The starting design was a 69-residue minibinder modelled against an acetyltransferase from Chloroflexota, whose sequence here may represent a single domain.

Target: MFTIQLLATTPSTTIHNGLIDLLIDSVEGGASVGFLSPLKRETANAFWQDMLREVGSSRVLLVATTEQSEVAGSVQLALGQKENGRHRAEVQKLLVHSRYRNLGLGRRLMGAIEIEARQRGITLLVLDTIEGEIAEQLYLKLGYVRVGEIPNYASFPNGRLWATVIFYKEL

Starting design: MKLIDIDSYDEGDINFMLFYDERNGKYFIYVQKEGKKDYLVELDLPPEPSKEDLEKVREKIKEIYEKLK

Predicted complex (target, then binder):
Amino acid sequence: MFTIQLLATTPSTTIHNGLIDLLIDSVEGGASVGFLSPLKRETANAFWQDMLREVGSSRVLLVATTEQSEVAGSVQLALGQKENGRHRAEVQKLLVHSRYRNLGLGRRLMGAIEIEARQRGITLLVLDTIEGEIAEQLYLKLGYVRVGEIPNYASFPNGRLWATVIFYKEL
Amino acid sequence: MKLIDIDSYDEGDINFMLFYDERNGKYFIYVQKEGKKDYLVELDLPPEPSKEDLEKVREKIKEIYEKLK
């Protein structure tokens, strides 16, 4: 059983360390989330510190924890900052720790971030994901509409380039 | 605000997710069926629902499923 919560600006040390572990696990597992492998803990810590400075203003962070307070996953919403774009947001960095995969957590995190977006008056979600990854099928099942792809957009942690696929969902 | 995912269910091709929104003290069912627009069903539940309260939620989910299937 998982609890999904909106993260406050200053998480406990347990949650903060869990987020570091989650990011490292994801990159070691081949996730294309902006890092090459190997990912050092100090680099992962700096990333989360940067993200946490935006939480509560331009960014929403949801964290999934176990009954033992282990971080099992996370997802973020980057809020539109321009006056003509406050109705839309970008879903970013859907992560599920390898120990907790195949338990429906990715779907639950997406449901939670979509509910949060609705409550904030957001009517359009945009995201992109690596073509052919399992997450693409999840987004289609969740009602996201495939727009198209951009070749050679991002690298996997091993440096290989891959196309990104752009999706949207009206809320 | 704290949006807490309490439980989720799959019934056929329909997914149901039970949430608590601390901002308004309300529980919701988030209903998702492929090919249909997602929606929320507001529930009248106490802050700490009993097993009996949760069984009523399961019955509500079955009712929604029968309408959508």

The binder laid its strands across a largely helical face of the target. At the centre, binder M17, F19, Y30 and L40 covered the area around target G111 and I115, with Y30 also hydrogen-bonded to target E114. Salt bridges surrounded this patch, joining binder D5, D10, R23 and D38 to target R108, R107, E116 and K169, respectively. All structures and binding effects described here were computed from models, and none was measured.

## Mutant D5T

The replacement D5T was likely a setback for predicted binding. In the binder's first strand, D5 had formed a salt bridge with target R108, which neutral threonine cannot reproduce. The mutant could not be placed reliably on the target, so the cause remained uncertain.

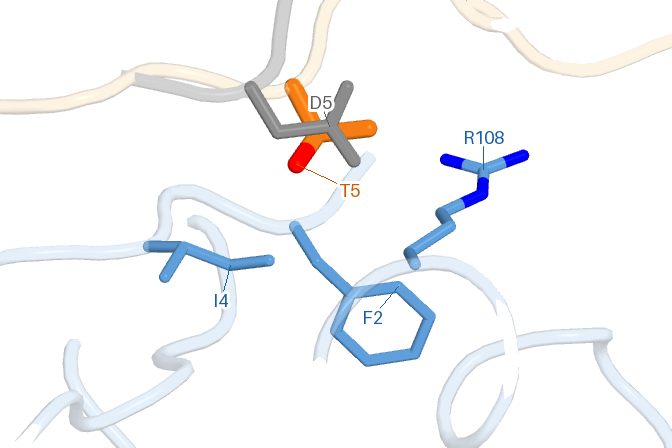
D5T near target F2, I4 and R108, with the old side chain in gray, the new one in orange and target residues in blue. These views use one predicted model apiece and draw its polar contacts as dashes; a bond that most other predictions lack is treated as absent in the text.

## Mutant D38H

D38H was predicted to destabilize binding. The binder's loop residue D38 had paired with target K169 while lying close to the like charge of target E114. Histidine would ease that repulsion but give up the salt bridge, possibly a poor trade. No dependable bound structure emerged.

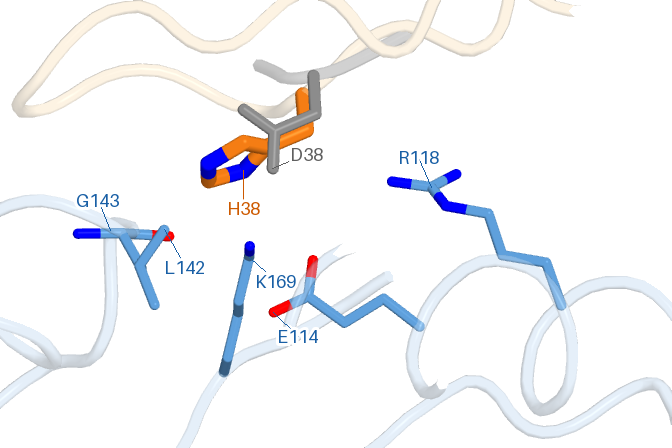
D38H with target E114, R118 and K169.

## Mutant I6S

With I6S introduced, binding was expected to weaken sharply. Binder I6, in the first strand, had made no lasting contact with the target, and the mutant's placement was unresolved. Contacts did not explain the loss, although a small polar residue might support the strand less well than a large hydrophobic one.

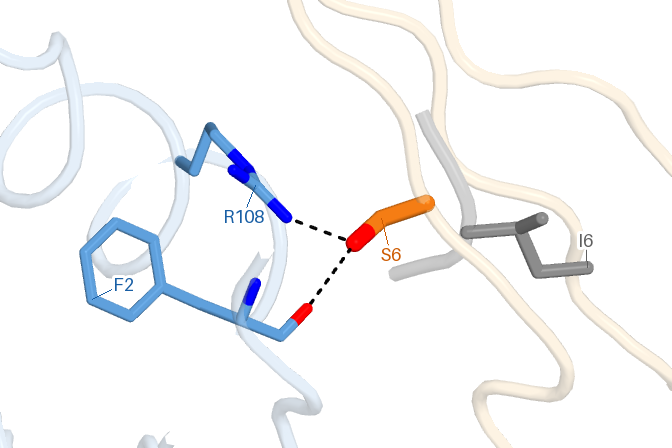
I6S with target F2 and R108.

## Mutant D21N, D38N

For D21N together with D38N, predicted affinity worsened. Binder D21, in the second strand, had only grazed target Q119, whereas D38 had held the salt bridge to target K169. Both amides removed a negative charge while preserving size. The binding mode became uncertain, and the two effects could not be separated.

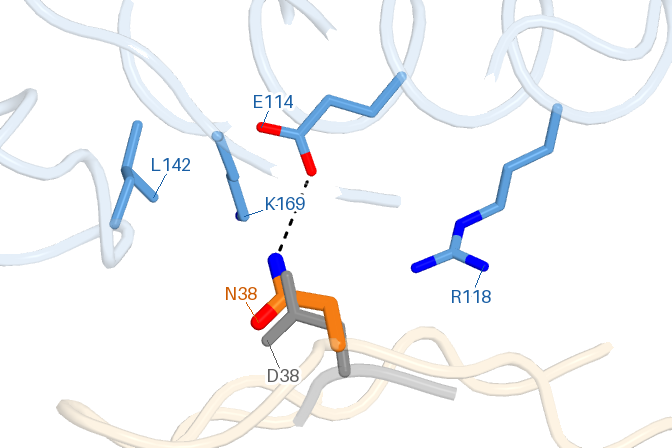
D38N with target E114, R118 and K169.

## Mutant M1R

M1R seemed to hurt binding in the prediction. The binder's first residue had lightly touched target L6 and E116. Arginine could in principle pair with that glutamate, but the modelling gave no trustworthy arrangement to support such a pairing.

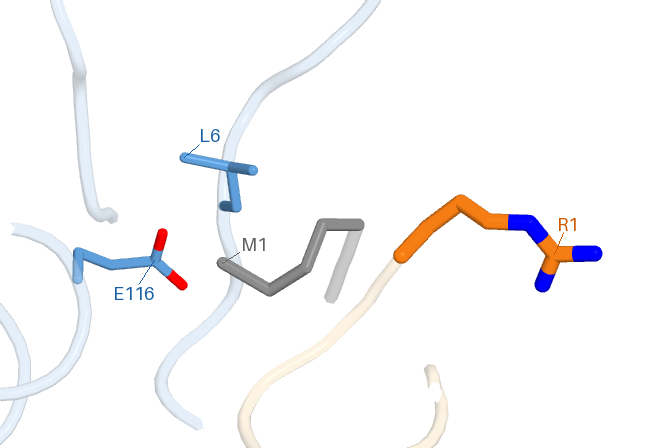
Binder M1R with target L6 and E116.

## Mutant I4T

I4T was a likely step backward in modelled binding. Binder I4, in the first strand, had no persistent target partner, and the mutant's position was ambiguous. Threonine keeps the branched shape but adds polarity; the contacts offered no explanation for the decline.

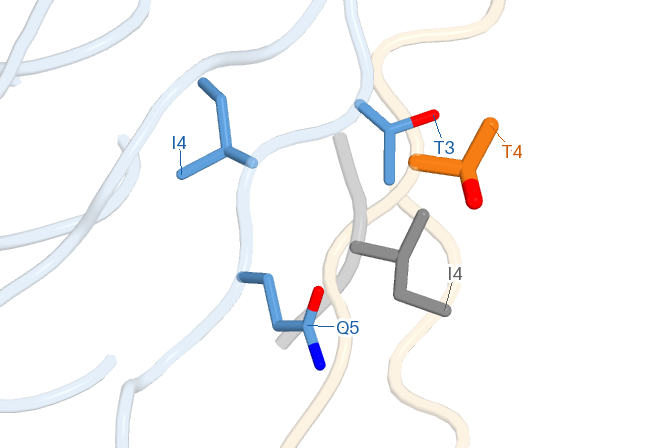
Binder I4T with target T3, I4 and Q5.

## Mutant N15Q, F19L

The computed verdict on N15Q with F19L was that the pair destabilized binding. In the binder's second strand, N15 had rested against target R107 and F19 against target I115. A longer amide or the loss of the aromatic ring could each have disturbed the fit, but no reliable complex was obtained and neither was tested alone.

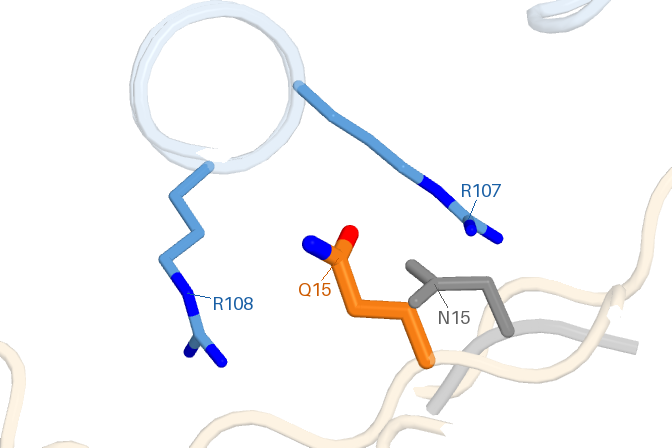
N15Q with target R107 and R108.

## Mutant Q32M

When Q32M was introduced, binding was predicted to weaken. Binder Q32, in the third strand, had brushed target E114, L142 and K169. Methionine lacks the amide's hydrogen-bonding groups and may suit these partly charged surroundings less well, though its own contacts could not be established.

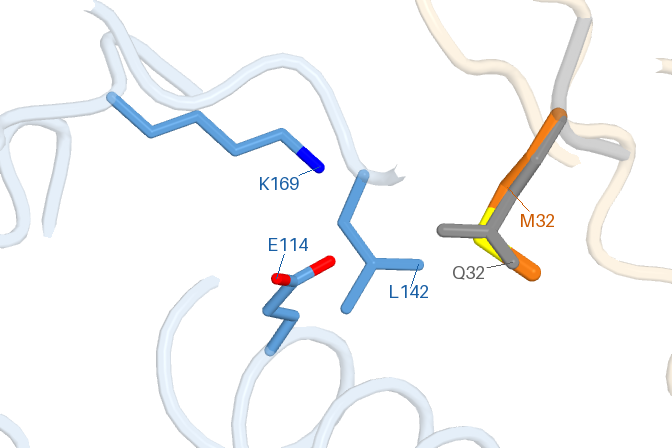
Q32M, overlaid on the earlier design's pose, with target E114, L142 and K169.

## Mutant I4V, D38R

With I4V and D38R, computed affinity fell steeply. Valine shortened a binder side chain that had no regular target contact, while arginine reversed the charge facing target K169. Repulsion was plausible, since every mutant lacking D38 had fared worse, but the pose was uncertain and I4V may have contributed.

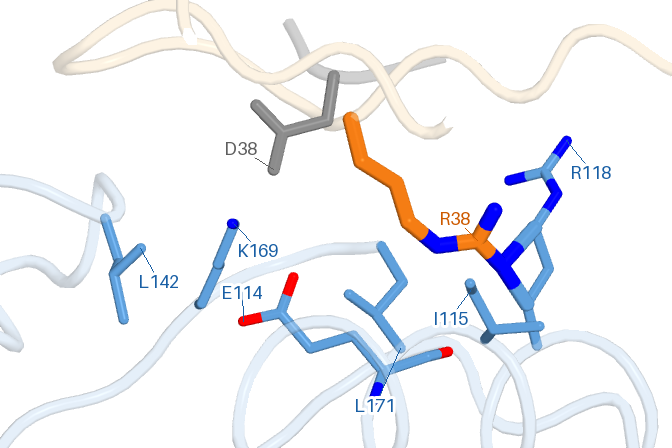
D38R with target E114, R118 and K169.

## Mutant D7G, D10Q

D7G combined with D10Q appeared to harm predicted binding. Both lay in the binder's first strand, where D7 had no consistent target contact and D10 had formed a salt bridge with target R107. Glutamine removed that charge pairing, and glycine may have loosened the strand. The mutant adopted no convincing pose, and neither replacement was isolated.

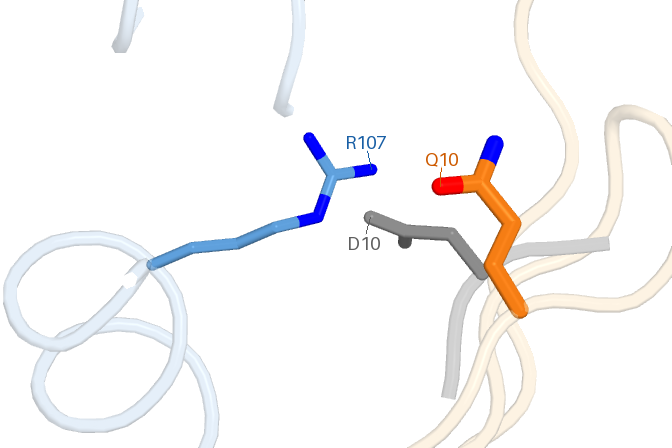
D10Q with target R107.

## Mutant D5K

D5K was likely a major setback for modelled binding. Lysine put a positive charge where binder D5 had paired with target R108. Repulsion would account for a larger loss than with neutral threonine, although the bound geometry was again undetermined. The starting design remained the best design so far.

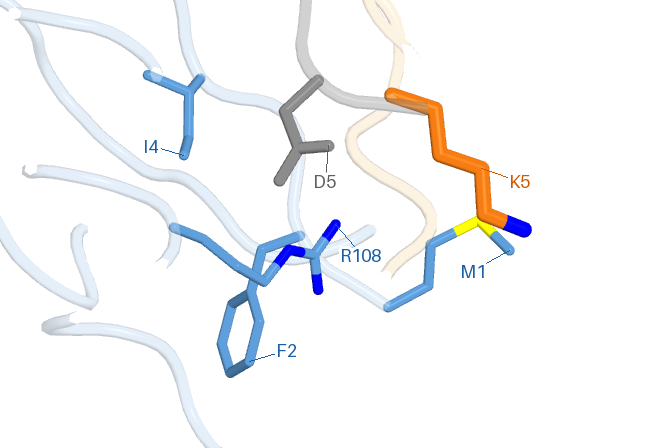
D5K, overlaid on the earlier design's pose, with target F2 and R108.

## Mutant F28I

F28I was predicted to stabilize binding. In the binder's third strand, F28 had barely reached target Q119, whereas I28 packed against target I115, suggesting that the compact branched side chain fitted the hydrophobic patch better. Binder M1 also settled against target L62 and I115, and binder D5 gained a backbone hydrogen bond with target F2.

In exchange, binder R23 lost its salt bridge to target E116, and binder M17 and Y30 lost their packing on target R108 and I115, respectively. The mutant became the best design so far.

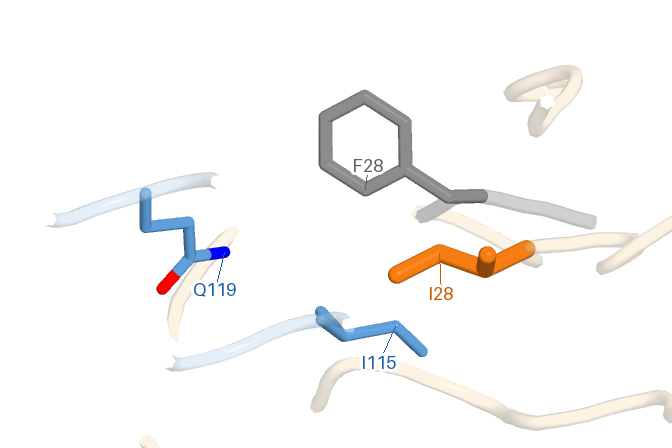
F28I with target I115 and Q119.

## Mutant D5S, M17Q

With D5S and M17Q added to that design, binding was expected to improve. Binder S5 kept the backbone bond to target F2 and exchanged the salt bridge to target R108 for hydrogen bonds through both backbone and side chain. In the second strand, binder M17 had lain against target R107 and G111; Q17 stayed against R107 and hydrogen-bonded to its backbone. Binder F19 shifted from target R108 to A112.

A negative charge at position 5 thus appeared dispensable in this setting, despite the earlier result with threonine. The gain could not be assigned to either replacement alone, and both were carried forward.

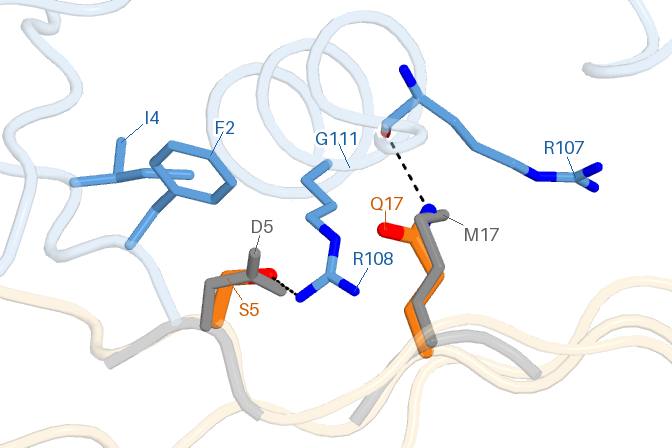
D5S and M17Q with target F2, R107, R108 and G111.

## Mutant I6M

On adding I6M, predicted affinity improved. Binder I6 had just touched target R108, and methionine made only glancing contact with target M1 and R108, so the benefit was probably indirect. Like isoleucine, and unlike serine, it kept the position hydrophobic.

Elsewhere, binder S8 came to rest on target R108, binder Y30 regained target I115, and binder Q32 hydrogen-bonded to target E114. Hydrogen bonds from binder K37 and D38 to target L171 and R118, respectively, were lost. This mutant became the best design so far.

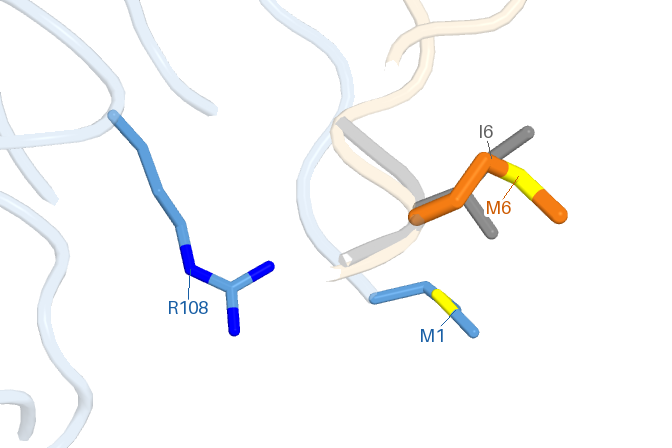
I6M with target M1 and R108.

## Mutant F19H

F19H seemed to hurt predicted binding severely. Binder F19 had covered target G111, A112 and I115, but histidine only skimmed target R108 and I115. Neighbouring binder Q17 and Y30 also lost packing. The small glycine and alanine probably leave room on the target helix for a broad nonpolar ring, which the smaller, polar histidine filled poorly.

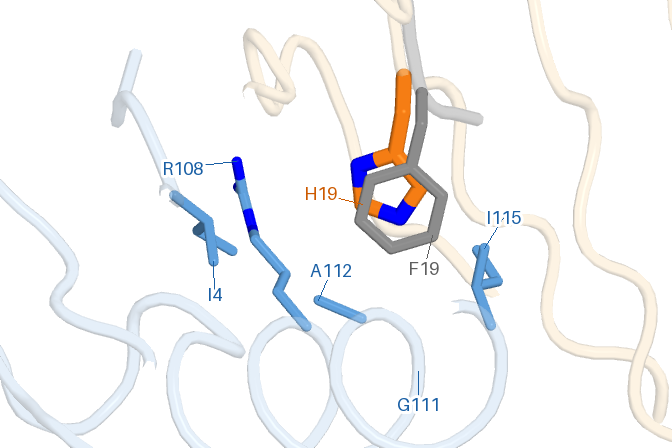
F19H with target G111, A112 and I115.

## Mutant Q17S

Q17S was likely a large setback in computed binding. Binder Q17 had both packed against target R107 and bonded to its backbone, while serine, apparently too short, kept no stable contact. The salt bridge between binder D38 and target R118 also disappeared, as did the packing of binder S8 and Q32 on target R108 and L142, respectively.

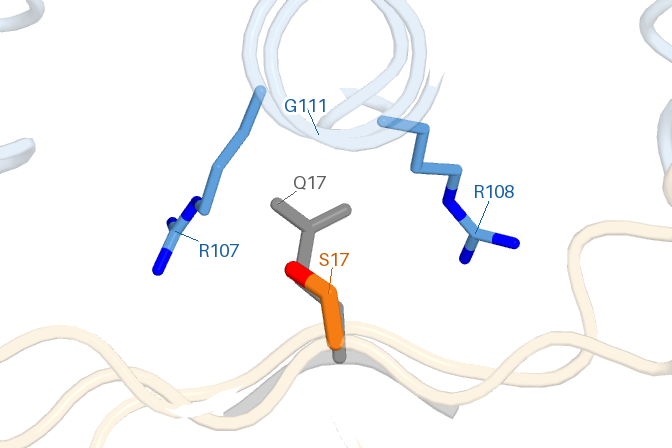
Q17S with target R107, R108 and G111.

## Mutant E34A

E34A was judged destabilizing for predicted binding. From a binder loop, E34 had made marginal contact with target L140, K141 and G143, and alanine retained none of it. A loose attraction to K141 may have been lost, but such faint contacts did not clearly explain the outcome.

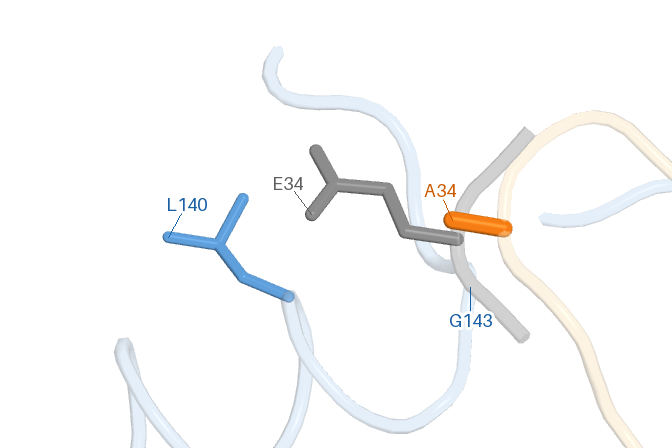
E34A with target L140 and G143.

## Mutant L40F

If L40F was introduced, modelled binding weakened greatly. In the best design so far, L40 of the binder's fourth strand only grazed target I115 and R118, and phenylalanine packed against both. However, binder D10 lost its salt bridge to target R107, and binder Y30 and Q32 lost, respectively, packing and a hydrogen bond with target E114. New bonds from binder Q32 and K37 to target R107 and L171 did not compensate. The larger ring may have gained local contact by displacing the surrounding interface.

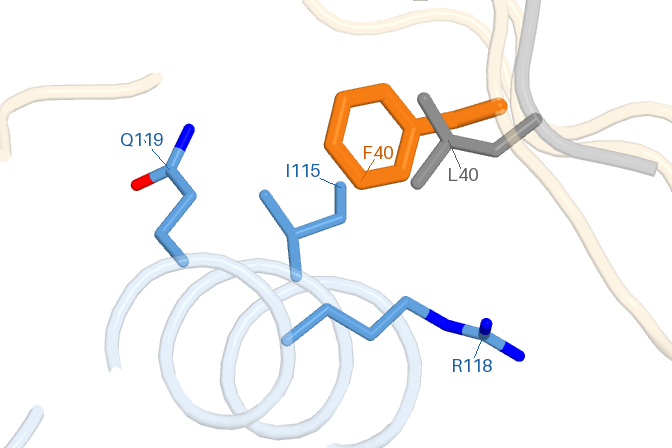
L40F with target I115, R118 and Q119.

## Mutant Q17R

For Q17R, predicted affinity worsened markedly. Arginine still packed against target R107, but it lost glutamine's bond to the backbone and brought positive charge close to target R107 and K169. The bond from binder Q32 to target E114 and the salt bridge from binder D38 to target R118 were also lost, although other hydrogen bonds formed. Together with Q17S, this suggested that the position needed reach without positive charge.

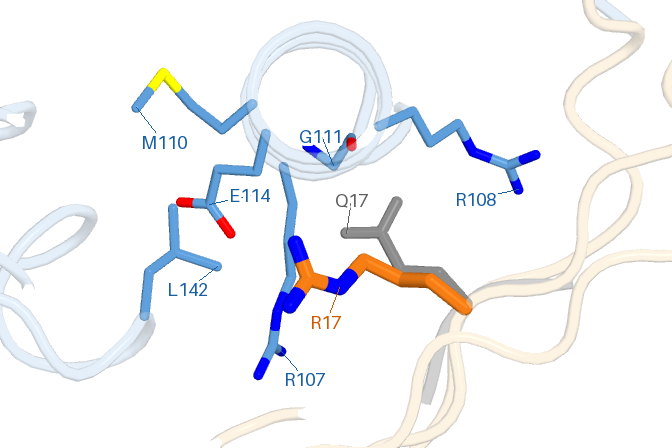
Q17R with target R107, G111 and E114.

## Final design and target preferences

The best design overall carried D5S, I6M, M17Q and F28I. It was predicted to bind far better than the starting design, and its interface was modelled with confidence.

Final design: MKLISMDSYDEGDINFQLFYDERNGKYIIYVQKEGKKDYLVELDLPPEPSKEDLEKVREKIKEIYEKLK

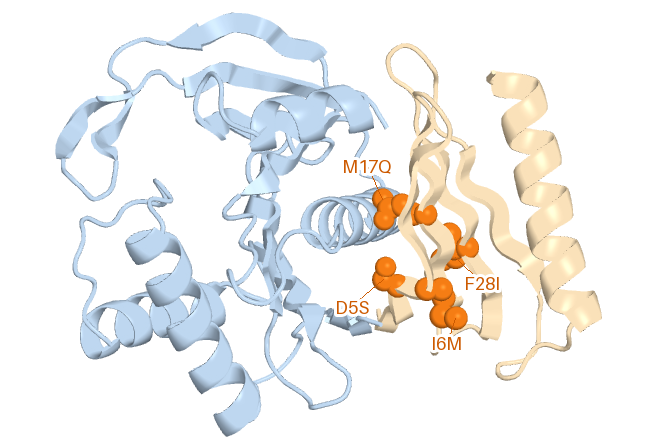
The final complex, with the target in pale blue, the binder in pale orange and side chains that differ from the start as orange spheres.

The predictions favored a hydrophobic centre over target G111, A112 and I115, formed by phenylalanine at binder position 19, isoleucine at 28 and tyrosine at 30, whose hydroxyl could also bond to target E114 and R118. Along one edge, binder M1, L3 and S5 made backbone hydrogen bonds with target L6, I4 and F2, respectively, and position 6 did best with a hydrophobic residue.

Around this centre, the models favored neutral polar or acidic side chains. Serine at binder position 5 and glutamine at 17, introduced together, engaged target R108 and R107, and binder Q32 bonded to target E114 and the L142 backbone. Binder D10 paired with target R107, and binder D38 with target R118 and K169.

The predictions disfavored positive charge at binder positions 5 and 17, and probably 38, as well as a short side chain at 17, histidine at 19, small or polar replacements at 6 and 4, and a bulky ring at 40.